User: A phenylalanine flanked by aspartates stands out on this target, the phosphopantetheine attachment site protein from [Clostridium] aminophilum.

Target sequence, possibly a single domain: MKEMKAEPELKEVAEAIGRALEMDPEGIRENTVFTEDLYADSFDMAMILTEADETFGTMLPTELAETLITVRDLMDAIRMYRDLPAPEKPVRWFSGREY

Starting nanobody: EVQLVESGGGLVQPGGSLRLSCVGSGRTDDIGLMGWYRQAPGQEPEFLARIKRDGSANYADSVKGRFTISRDLAKSTVYLQMDYLKPEDTAVYYCNARLRRVIGIAWGQGTQVTVSS

How do they meet?

Advisor: All structures and binding effects here are computed by a predictive model, not measured. Numbering runs sequentially along each chain, without an antibody scheme. That phenylalanine, target F43, lies against binder F47 and R50. The binder's CDR1 and CDR2 meet target R19 through E22, while CDR3 reaches target D24, D37 through Y39, and D44.

User: What does the binder change G32->D do in CDR1?

Advisor: It comes out behind the starting design in the prediction. G32 only grazes target E22, and the variant has no reliable pose. An aspartate may be repelled by that glutamate, or the loop may need glycine's flexibility.

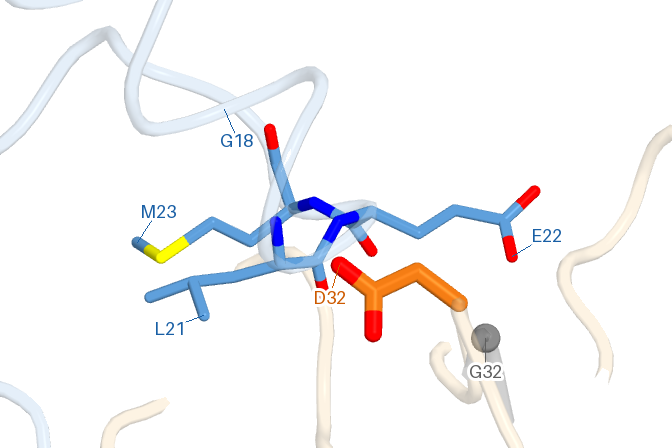
G32->D overlaid on the earlier pose, with the old residue gray, the new orange, and target G18, L21, E22 and M23 blue. Only one of the repeated predictions is pictured each time, with dashes for its possible hydrogen bonds; the text follows the consensus of the predictions, so the two can differ.

User: And R98->F/G104->F in CDR3?

Advisor: The prediction puts this variant behind. Binder R98 rests on target L21, hydrogen-bonds to the L38 backbone and forms a salt bridge with D44, while binder G104 skims target Y39. The variant cannot be placed confidently. Losing arginine's polar bonds is a plausible cause, but neither change is isolated.

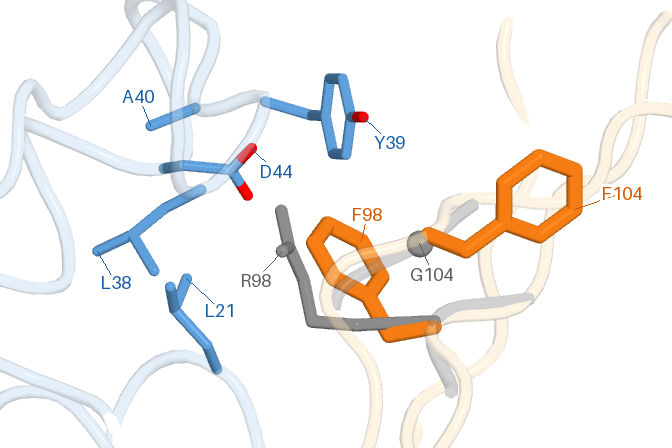
R98->F/G104->F overlaid on the earlier pose, near target L21, L38, Y39 and D44.

User: What about R50->Y/R100->W, in CDR2 and CDR3?

Advisor: It comes out about level, so the start remains the incumbent. Y50 keeps arginine's contact with target M47 but loses F43 and the A20 backbone bond. W100 retains a backbone bond with target D24 and adds packing along E22, M23 and D24; binder I103 also gains target M23. A gain may be cancelling a loss.

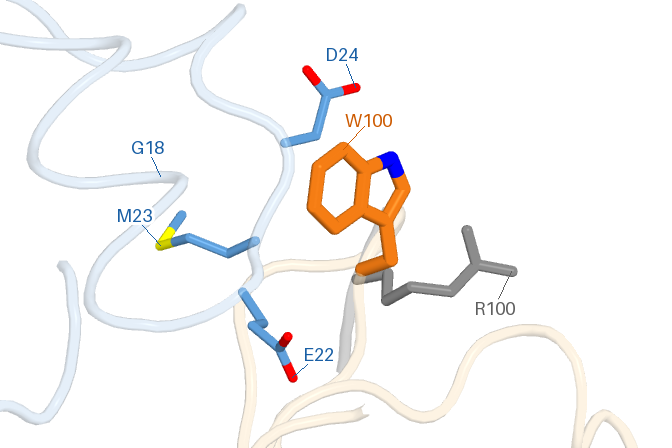
R100->W beside target G18, E22, M23 and D24.

User: How does I105->S fare in CDR3?

Advisor: It falls behind in the prediction. Isoleucine leans on the ring of target Y39, and with serine no dependable pose emerges. Serine is probably too small and polar to cover that ring.

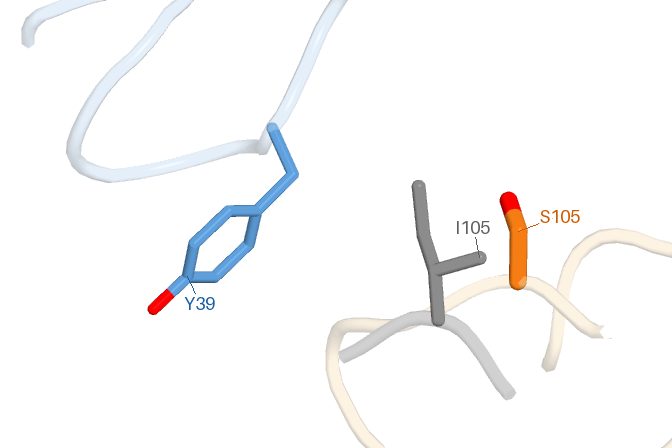
I105->S beside target Y39.

User: And R100->Y by itself?

Advisor: This comes out ahead in the prediction and becomes the incumbent. Tyrosine keeps arginine's backbone bond to target D24 and also lies across E22, M23 and D24. Binder K52 gains contact with target A20, and binder I103 with target M23. A flat ring seems to cover this loop better than flexible arginine.

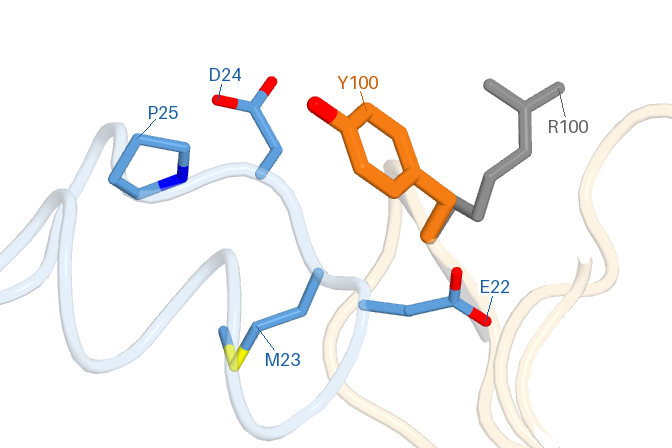
R100->Y with target E22, M23, D24 and P25.

User: What happens with L33->A/R101->S, in CDR1 and CDR3?

Advisor: The variant lands far behind in the prediction, with no trustworthy pose. Binder L33 sits against target L21, whereas R101 hardly reaches target D24. Lost hydrophobic packing is the likelier cause, though either change could contribute.

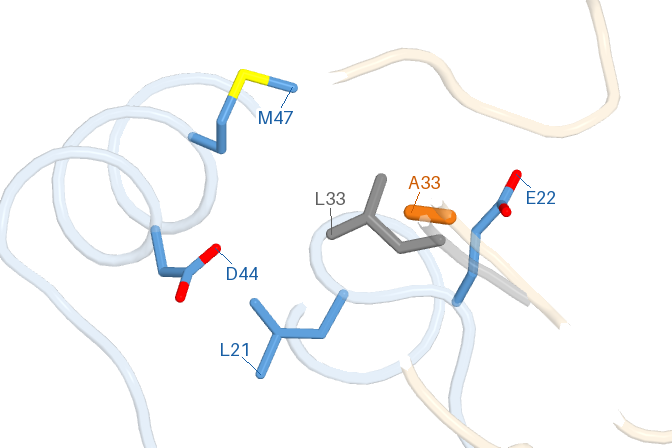
L33->A with target L21, E22, D44 and M47.

User: What about I103->S in CDR3?

Advisor: It comes out behind in the prediction. Isoleucine nestles against target M23, L38 and Y39; serine trades these for a hydrogen bond to the D37 backbone, and binder K52 loses target A20. The new bond apparently cannot repay the lost packing.

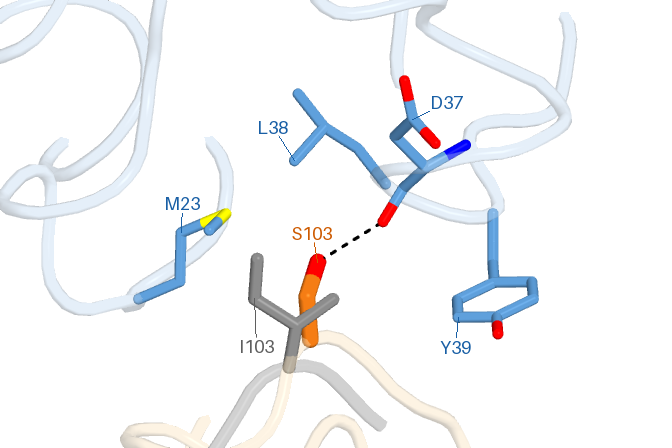
I103->S among target M23, D37, L38 and Y39.

User: And Y100->D?

Advisor: The prediction places it behind the incumbent. The ring covering target E22 through D24 is gone, and the pose is uncertain. Aspartate offers little surface and probably suffers beside those acidic residues.

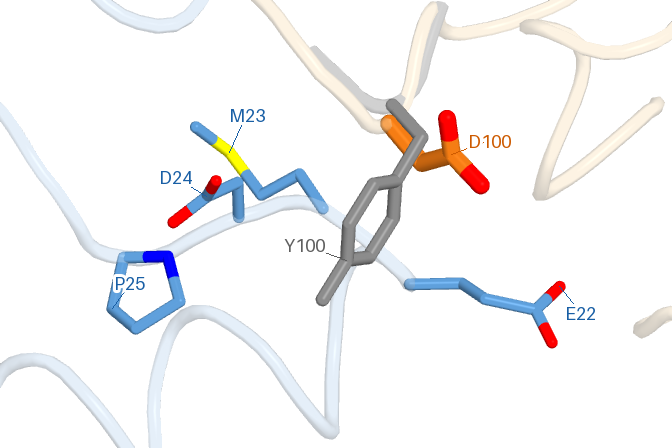
Y100->D near target E22, M23, D24 and P25.

User: What does D54->N do in CDR2?

Advisor: It finishes about even and is not kept. Either side chain merely brushes target E22, so this peripheral charge seems to matter little.

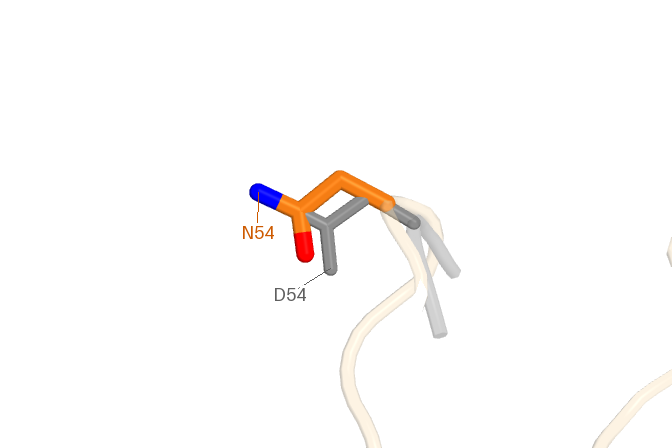
D54->N, with no target residue close enough to draw.

User: How about R50->F?

Advisor: That comes out far behind in the prediction. In the incumbent, R50 forms salt bridges with target D41 and D44 and lies against F43 and M47. Phenylalanine yields no reliable pose, plausibly because it cannot pair with those acids. The earlier tyrosine variant also lacks the charge yet holds level, perhaps helped by its hydroxyl or the accompanying W100.

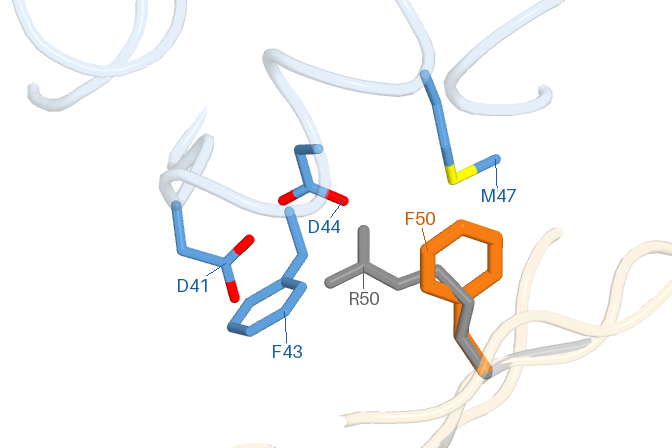
R50->F overlaid on the earlier pose, near target D41, F43, D44 and M47.

User: And I103->F?

Advisor: The prediction is roughly a tie, so isoleucine stays. Phenylalanine keeps target M23 and L38, gives up Y39, and reaches G27 and I28. A larger side chain can evidently find alternative packing here.

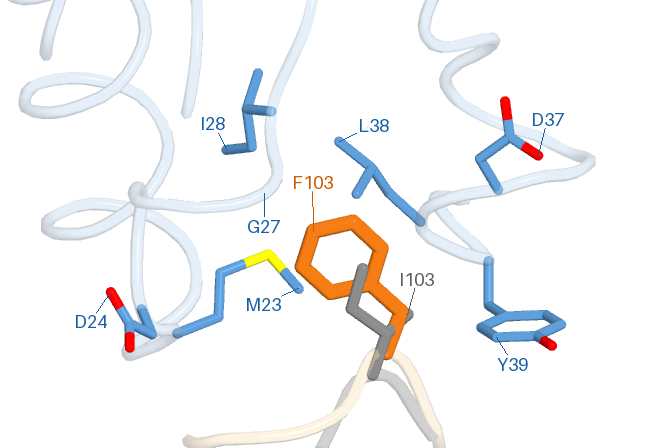
I103->F among target M23, G27, I28, L38 and Y39.

User: What comes of G32->Y/Y100->K?

Advisor: It trails far behind in the prediction. Binder G32 scarcely meets target E22, Y100 covers target E22 through D24, and their replacements leave the pose unresolved. Crowding in CDR1 and loss of the CDR3 ring could both contribute.

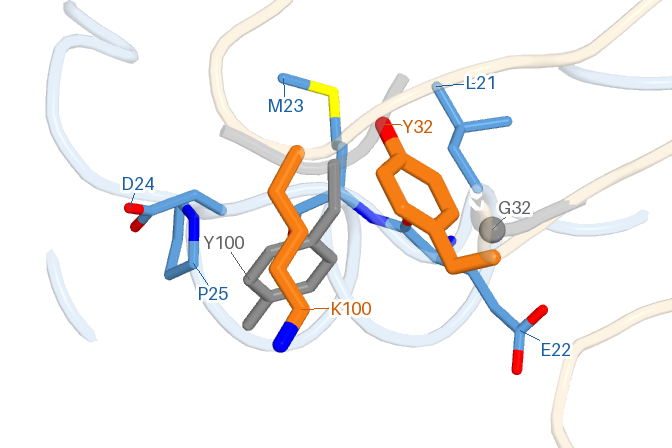
G32->Y/Y100->K overlaid on the earlier pose, near target L21 through P25.

User: And L99->R/G104->D in CDR3?

Advisor: This variant comes out far ahead in the prediction, and both changes carry forward. Position 99 grazes target M23 before, and E22 and M23 after; position 104 skims target Y39 throughout. Elsewhere, binder R50 regains its bond to the target A20 backbone but loses the D41 salt bridge, binder N58 meets target F43, and binder K52 leaves target A20. These contacts do not explain so large a gain. The pair may stabilize the loop's shape, but neither can be credited alone.

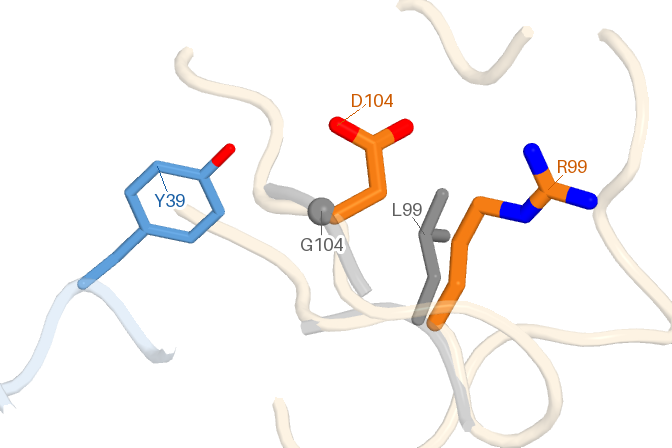
L99->R/G104->D with target Y39.

User: What does L33->V do?

Advisor: It drops far behind in the prediction. Leucine contacts target L21 while its backbone bonds to E22; valine gives no convincing pose. As with alanine, a shorter side chain may fail to reach target L21.

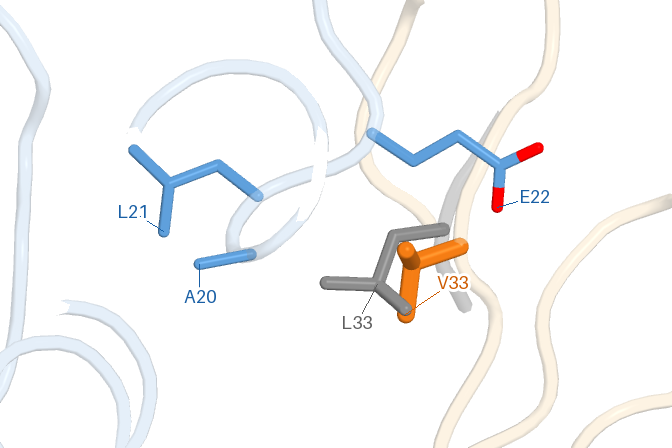
L33->V beside target A20, L21 and E22.

User: How does I103->K fare?

Advisor: It moves ahead in the prediction and becomes the incumbent. Lysine keeps target M23, exchanges L38 and Y39 for D24 and I28, and hydrogen-bonds to the D24 and E26 backbones. Binder R98 loses target L21. Lysine's long stem probably preserves packing that serine cannot, while its amine adds bonds unavailable to phenylalanine.

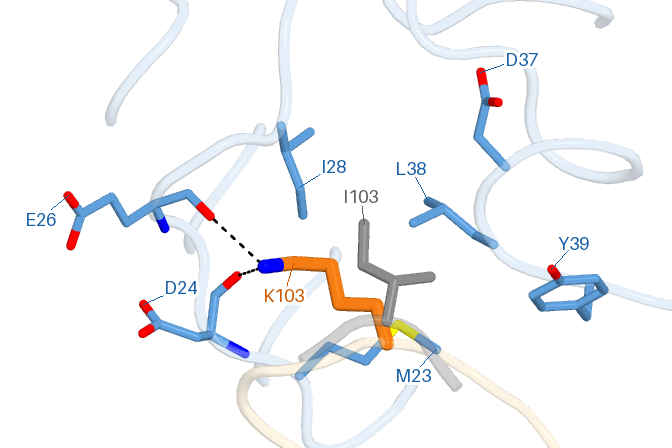
I103->K among target M23, D24, E26, I28, L38 and Y39.

User: And K52->Q in CDR2?

Advisor: The prediction leaves it far behind. Lysine bonds to the backbone of target R19 and lies along E22, whereas the glutamine variant has no reliable placement. Glutamine can also donate hydrogen bonds, so lysine's reach or charge probably matters.

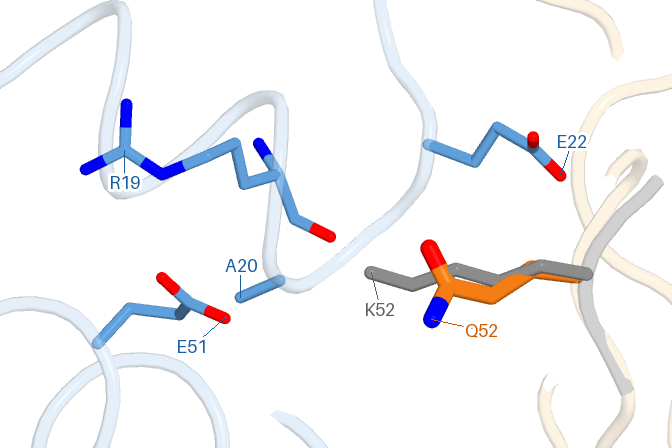
K52->Q overlaid on the earlier pose, near target R19, A20, E22 and E51.

User: Which design is best overall?

Advisor: The one carrying L99->R/R100->Y/I103->K/G104->D. It comes out far ahead of the start in the prediction, with a confidently modelled interface.

Final sequence: EVQLVESGGGLVQPGGSLRLSCVGSGRTDDIGLMGWYRQAPGQEPEFLARIKRDGSANYADSVKGRFTISRDLAKSTVYLQMDYLKPEDTAVYYCNARRYRVKDIAWGQGTQVTVSS

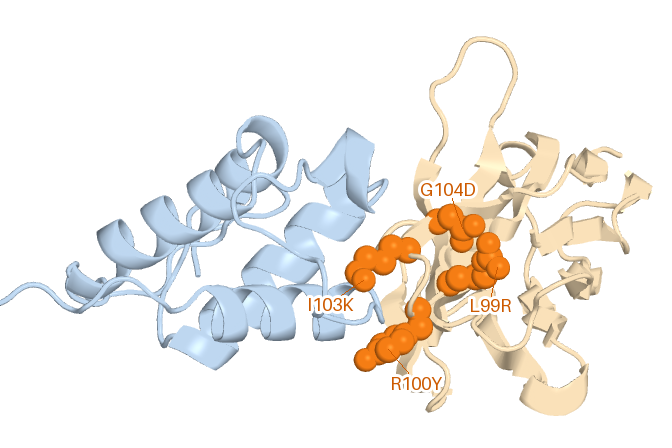
The final complex, with the target pale blue, the binder pale orange and the changed side chains as orange spheres.

User: What does this target want from a binder?

Advisor: The predictions favor long, positively charged side chains that reach its acids and backbone carbonyls: binder R50 by target A20 and F43, K52 by target R19, R98 by target D44, and K103 by target D24 and E26. They also favor nonpolar cover, with binder L33 on target L21, an aromatic Y100 across target E22 through D24, and I105 on target Y39. Binder R99 and D104 are favored as a pair, for unclear reasons. Framework Y37 and F47 meet target D41 and F43, though no variant tests them.

The predictions argue against shortening binder L33, neutralizing K52, putting phenylalanine at 50, using serine at 103 or 105, and placing aspartate at 32 or 100, beside the target's acidic loop.